Side-chain changes in a minibinder against a Methanobacterium ABC transporter related protein

The target is an ABC transporter related protein from Methanobacterium, possibly a single domain of it. Its site consists mostly of loops and helices, and mixes hydrophobic side chains with polar groups.

Target sequence: MNNDNSSIRLVDVWKIYKNGDEVTHSLADLNHTFQRGSMSIIYGPSGSGKSTFVRIVGLLENITMGQIFVNGTDTSQMSQQDKNSIIQREIGFVFRNENLIPTLSAFENVNLPMNNSDSTPTQELLKTVGFNDFKKYPNDLSKEEEIRVSIARAMVNNHSVLITDEPTGDLHRSEAAEIMNLLQDLNKSLNLTIILTTNNKKLGAYGDFLELEDGKFI

The starting binder is a helical miniprotein of 70 residues: DVKEQFENFMLYVYIFLLIGSPKHQKKVYRAFRKLLEEMKDKGEITDEEFDEFMKKLKELYKKFEKLAKR

Nothing here is measured, and all structures and effects on binding are a model's predictions. Each mutant is made from and compared with the template, the best design up to that point.

With E4R and F32Y, predicted binding holds steady. Binder Arg4 replaces a salt bridge to target Arg96 with a close like charge, while Tyr32 rests on target Ile101 as the phenylalanine does. The salt bridge appears to contribute little, and neither change is kept.

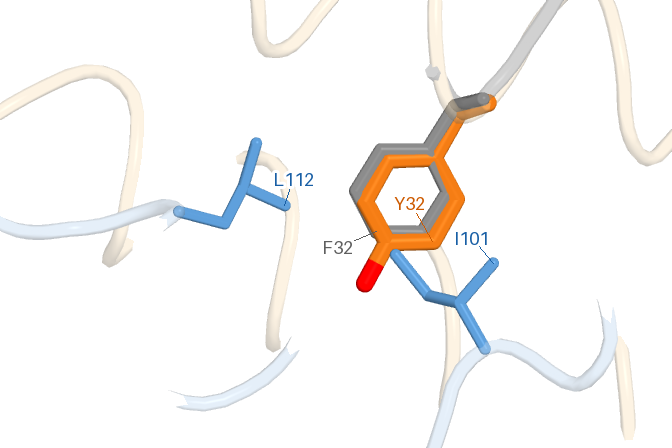
F32Y beside target Ile101 and Leu112, with the old side chain gray, the new one orange and target residues blue. In every panel, a dashed line is a polar contact in that particular model; some don't hold up in repeat predictions, and the text doesn't count them.

When Y14Q, I15K and E38N are introduced into the template, predicted binding is greatly weakened. Binder Gln14 loses the tyrosine's packing on target Leu60 and its hydrogen bonds to Gln80 and Asn84, and binder Asn38 leaves target Thr103. The pose shifts, with Lys15 abandoning target Leu60, Phe93 and Phe95 for Ile87, Ile91 and His159. A charge probably suits that hydrophobic patch poorly, although its effect is not isolated.

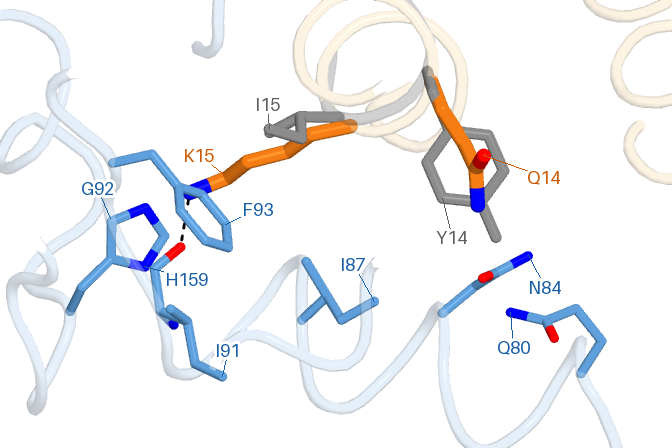
I15K and Y14Q with target Gln80, Asn84, Ile87, Ile91, Phe93 and His159.

Following N8Q and H24I, the binder is predicted to bind more weakly. Its Gln8 loses a hydrogen bond to the backbone of target Arg96. Its Ile24 lies against target Pro113, Met114 and Asn115 but cannot reproduce the histidine's hydrogen bonds to the Leu112 and Met114 backbone. Either loss could explain the decline.

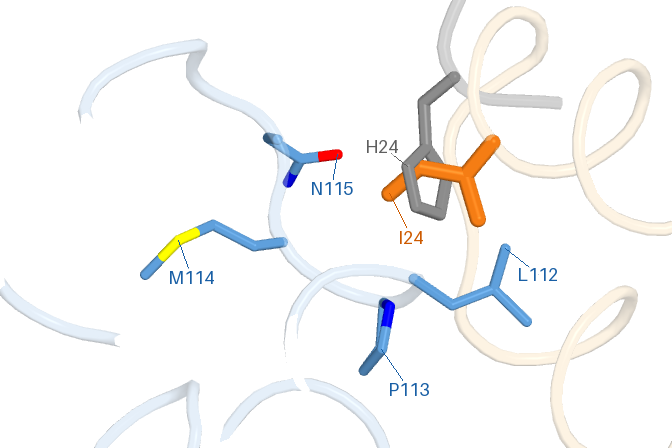
H24I beside target Leu112 through Asn115.

The computed effect of L18G, F32M and E38L on binding is negative. Binder Met32 still meets target Ile101, but Leu38 only grazes target Thr103, and Gly18 has no side chain to cover target Asn84 and Ile87. Glycine also tends to destabilize helices, making it a plausible cause.

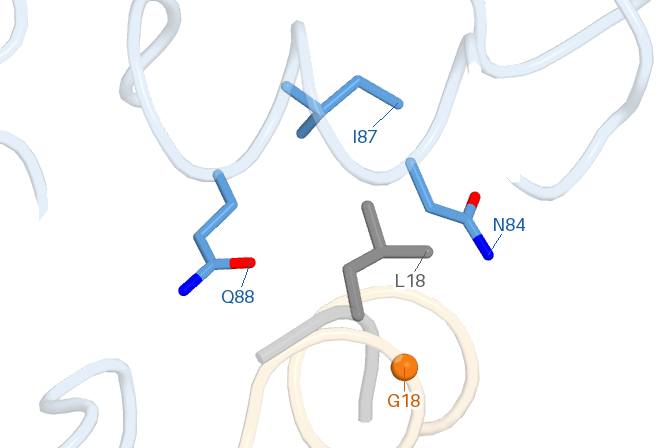
L18G with target Asn84, Ile87 and Gln88.

Here E4L and I15V are examined. Modelled binding is essentially unaffected, and the template stays. The salt bridge to target Arg96 again seems dispensable. Binder Val15 no longer reaches target Phe93 but retains Leu60 and Phe95, which apparently suffices.

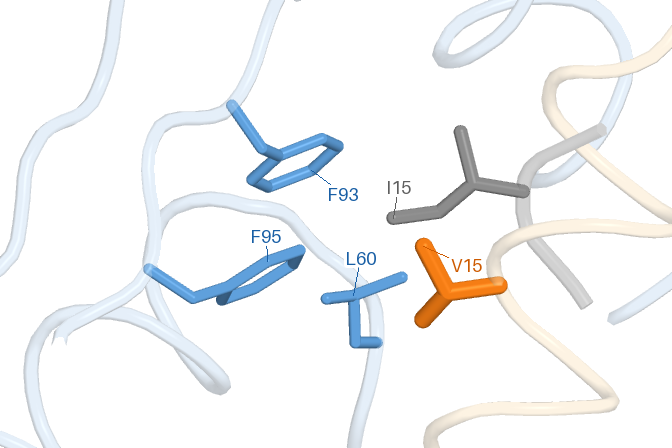
I15V with target Leu60, Phe93 and Phe95.

With Y14T, I19Y and S21R, predicted binding weakens sharply. In the template, Tyr14 hydrogen-bonds to target Gln80 and Asn84, and binder Ile19 and Ser21 lie by target Asn115. The mutant cannot be placed reliably, so there are no new contacts to explain the result.

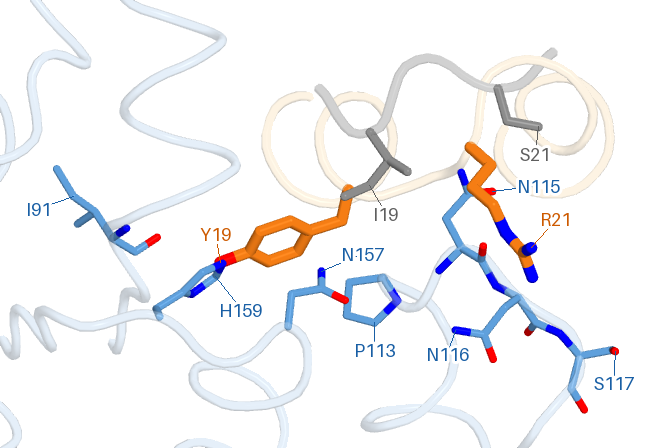
I19Y and S21R laid onto the template's pose, near target Pro113, Asn115 and Asn116.

When N8H, A31E and L35H enter the template, computed binding is weakened. Binder Glu31 gains packing on target Ile101 and a hydrogen bond to Thr103. However, His8 loses the bond to target Arg96 and His35 leaves target Pro102, losses that seem to outweigh the gains.

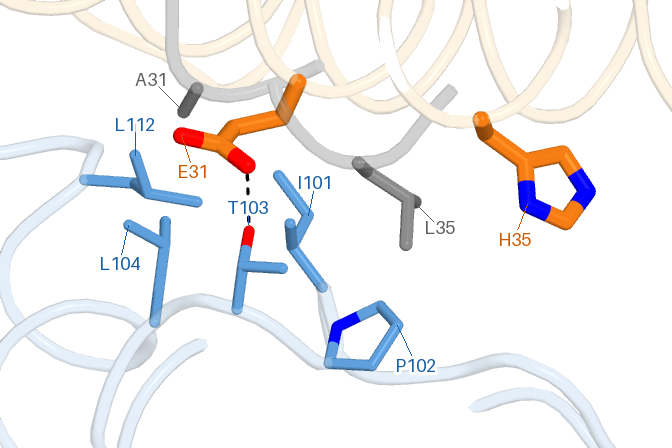
A31E and L35H with target Ile101 through Leu104 and Leu112.

Following K23R, the binder is predicted to bind more strongly. Lys23, in its second helix, has no stable partner, whereas arginine lies against target Asn115, Asn116 and Ser117. The broad guanidinium group probably suits this polar loop. This mutant becomes the template.

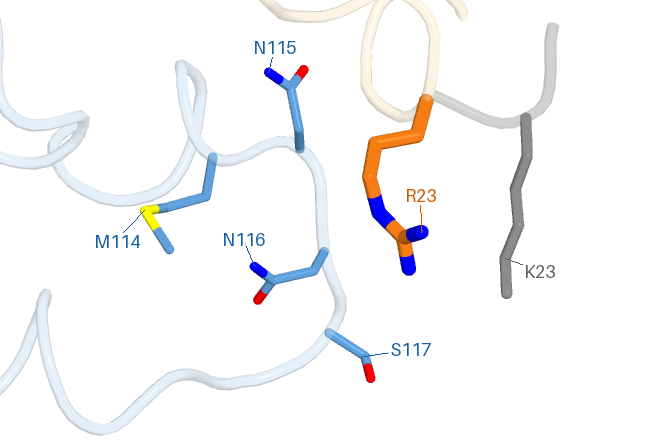
K23R beside target Met114 through Ser117.

The effect of L35V on predicted binding is neutral. Binder Val35 keeps the contact with target Pro102 and adds Thr103, suggesting that a smaller branched side chain is adequate. The template retains leucine.

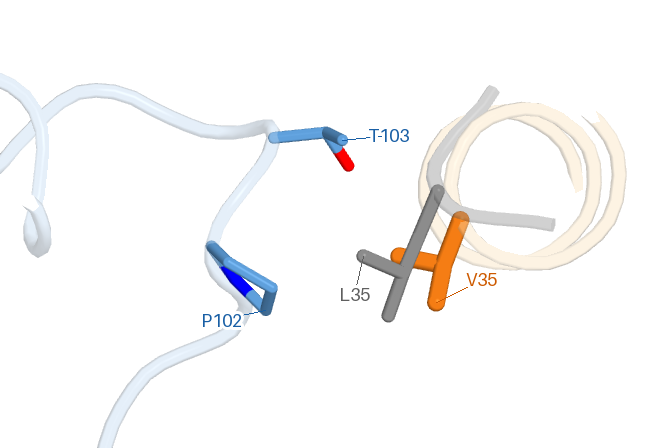
L35V with target Pro102 and Thr103.

Here Y12F and H24N are examined. Predicted binding is enhanced, and both are carried forward. Binder Phe12 stays against target Glu98 but gives up a hydrogen bond to the Leu100 backbone. Binder Asn24 bonds to the target backbone at Asn111 and Leu112, where histidine uses Leu112 and Met114. The compact amide may fit this loop better, but the two changes are not separated.

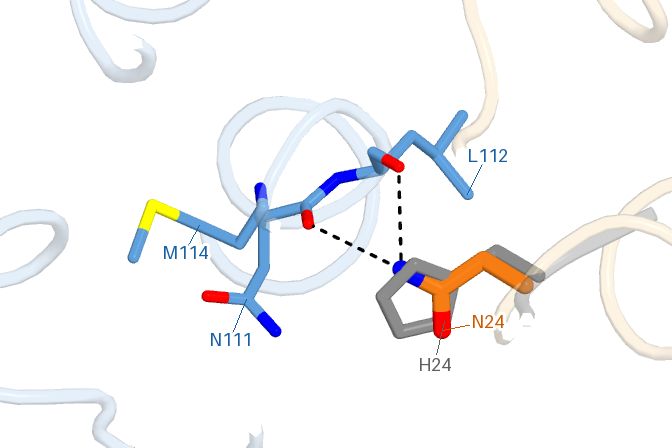
H24N with target Asn111, Leu112 and Met114.

With I19F and L67T, modelled binding weakens greatly. Binder Ile19 lightly touches a largely hydrophobic cluster that includes target Phe93, Phe95 and Pro113, and its replacement presses on Phe93. Thr67, in the binder's third helix, nearly loses target Gln81, and Asn24 loses its bond to target Asn111. Crowding by the ring is one possible cause.

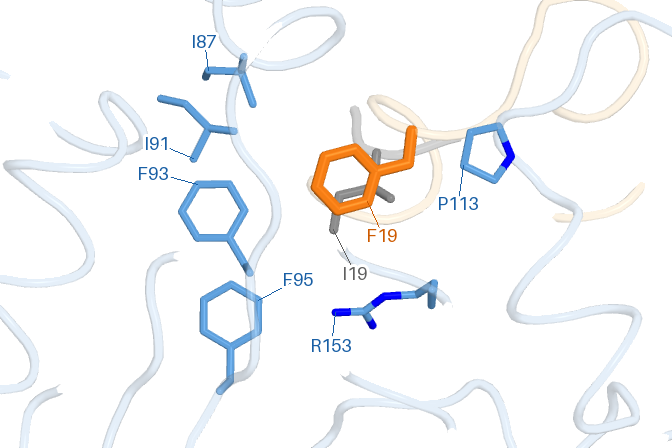
I19F among target Ile87, Ile91, Phe93, Phe95, Pro113 and Arg153.

When F16M, G20A and K34R are introduced, predicted binding is improved, and all three join the template. Binder Met16 keeps target Ile101 and Arg153 while releasing Asn99, Leu100 and Leu112. Ala20, in the binder's loop, settles against target Leu112 and bonds through its own backbone to Gln88. Binder Arg34 adds a hydrogen bond to the backbone of target Thr103, and Phe12 now reaches target Ile101. The benefit cannot be assigned to any one change.

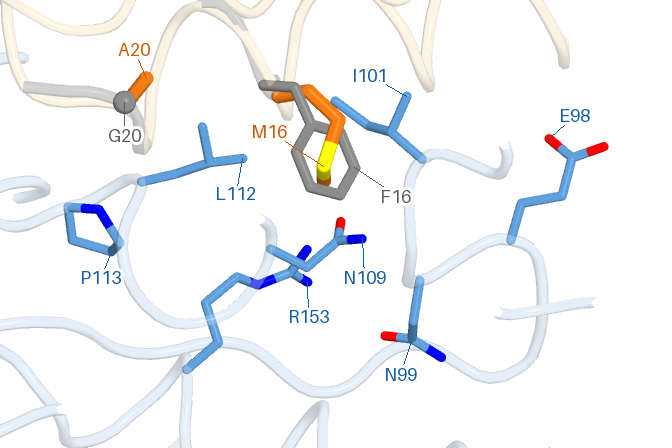
F16M and G20A with target Asn99, Ile101, Leu112 and Arg153.

Following Y14W, I15T and L18V, the binder is expected to bind about as strongly as before. Its Trp14 leans on target Gln80, Thr15 keeps target Phe95 and hydrogen-bonds to Arg55, and Val18 preserves the leucine's contacts. Both smaller residues also reach target Leu60. The added contacts bring no clear advantage, and the changes are not kept.

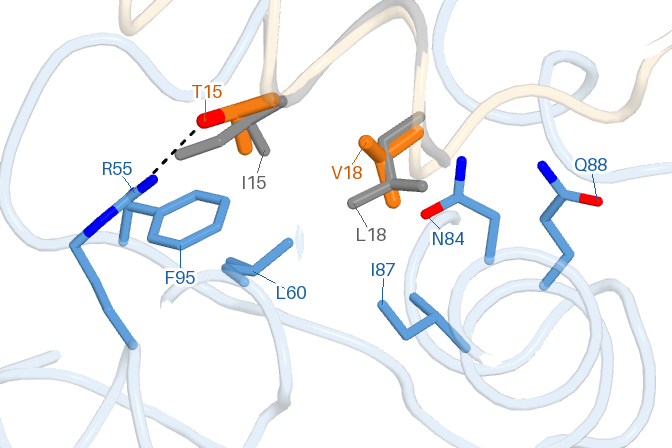
L18V and I15T with target Arg55, Leu60, Asn84, Ile87, Gln88 and Phe95.

The predicted effect of F12L and L67V on binding is negative. Binder Phe12 spans target Glu98 through Ile101, whereas leucine reaches only Glu98. Because Val67 still meets target Gln81, loss of the ring is the likelier cause.

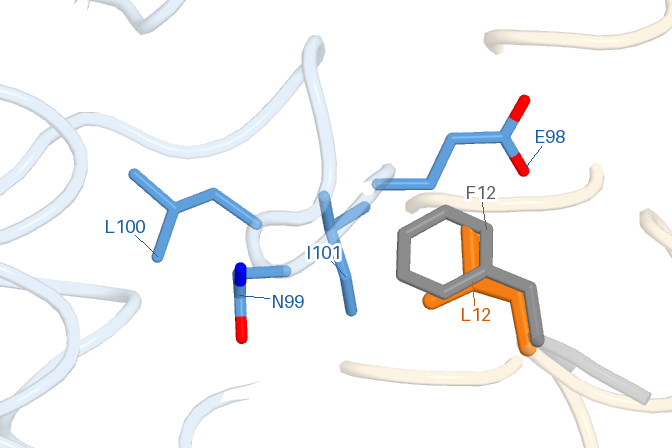
F12L beside target Glu98 through Ile101.

Here K27L is examined. Computed binding is essentially unaffected, and lysine stays. Both binder side chains rest on target Leu104, suggesting that this contact relies on hydrocarbon more than charge.

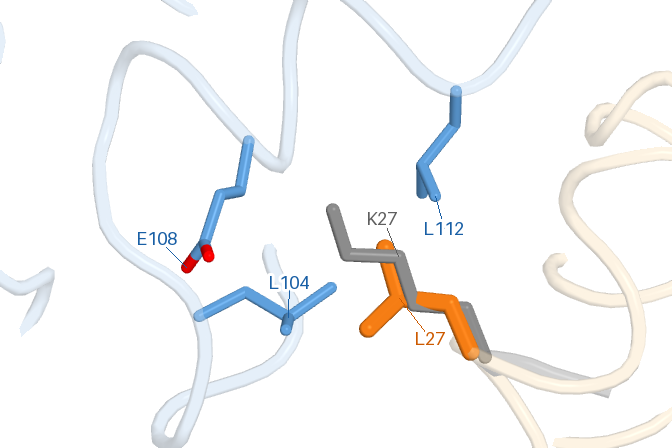
K27L with target Leu104, Glu108 and Leu112.

With A20I, K27R and L35A, predicted binding weakens sharply. Binder Arg27 gains a salt bridge to target Glu108, but Ala35 loses most of the packing on target Pro102 and Thr103. Binder Ile20 keeps target Leu112 but loses the bond to Gln88, and neighbouring Ser21 loses bonds to the target backbone at Leu112 and Met114. The bulkier residue may displace the binder's loop.

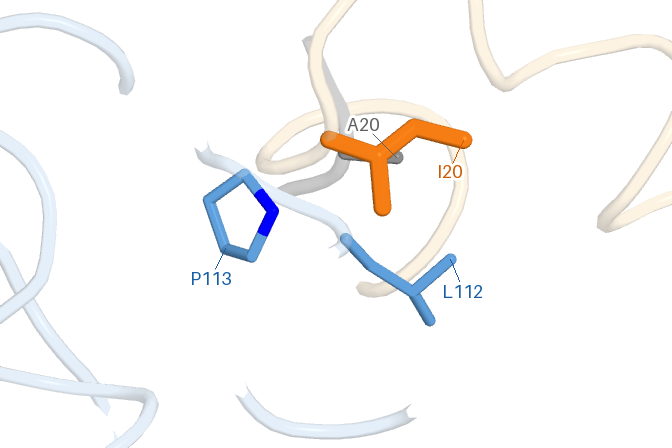
A20I with target Leu112 and Pro113.

The best design carries Y12F, F16M, G20A, K23R, H24N and K34R. Its interface is modelled with confidence, and it is predicted to bind far better than the starting binder.

Final sequence: DVKEQFENFMLFVYIMLLIASPRNQKKVYRAFRRLLEEMKDKGEITDEEFDEFMKKLKELYKKFEKLAKR

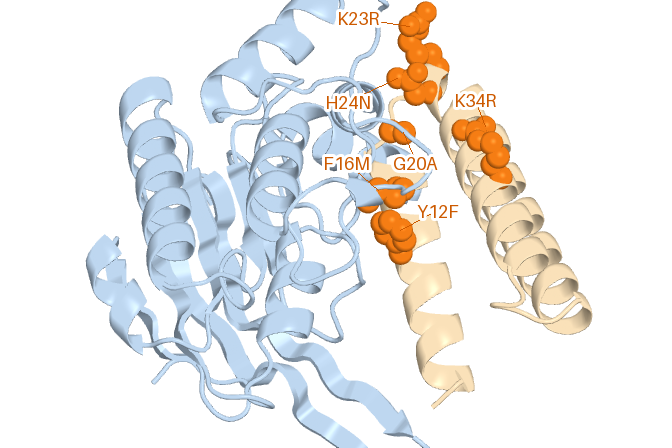
The final complex, with the target pale blue, the binder pale orange and side chains that differ from the start as orange spheres.

The predictions favor a hydrophobic face on the binder's first helix: a ring at position 12 along target Glu98 to Ile101, a modest uncharged residue at 15 on target Phe95, methionine at 16 by target Ile101 and Arg153, and aliphatic residues at 18 and 19 against target Ile87 and Phe93. The target loop from Asn111 to Ser117 is best matched by a small Ala20 and by hydrogen-bonding Ser21, Arg23 and Asn24 on the binder, with Arg23 the only gain isolated by a single change. At target Pro102 and Thr103, the favored binder residues are Arg34 and leucine or valine at 35.

Binder positions 4 and 27 tolerate substitution, and salt bridges show no evident benefit there. The predictions disfavor a charge at 15, glycine at 18, rings at 19, bulk at 20, a nonpolar residue at 24, replacement of Asn8, and loss of the ring at 12 or 14, although each of these cautions rests on mutants with several changes.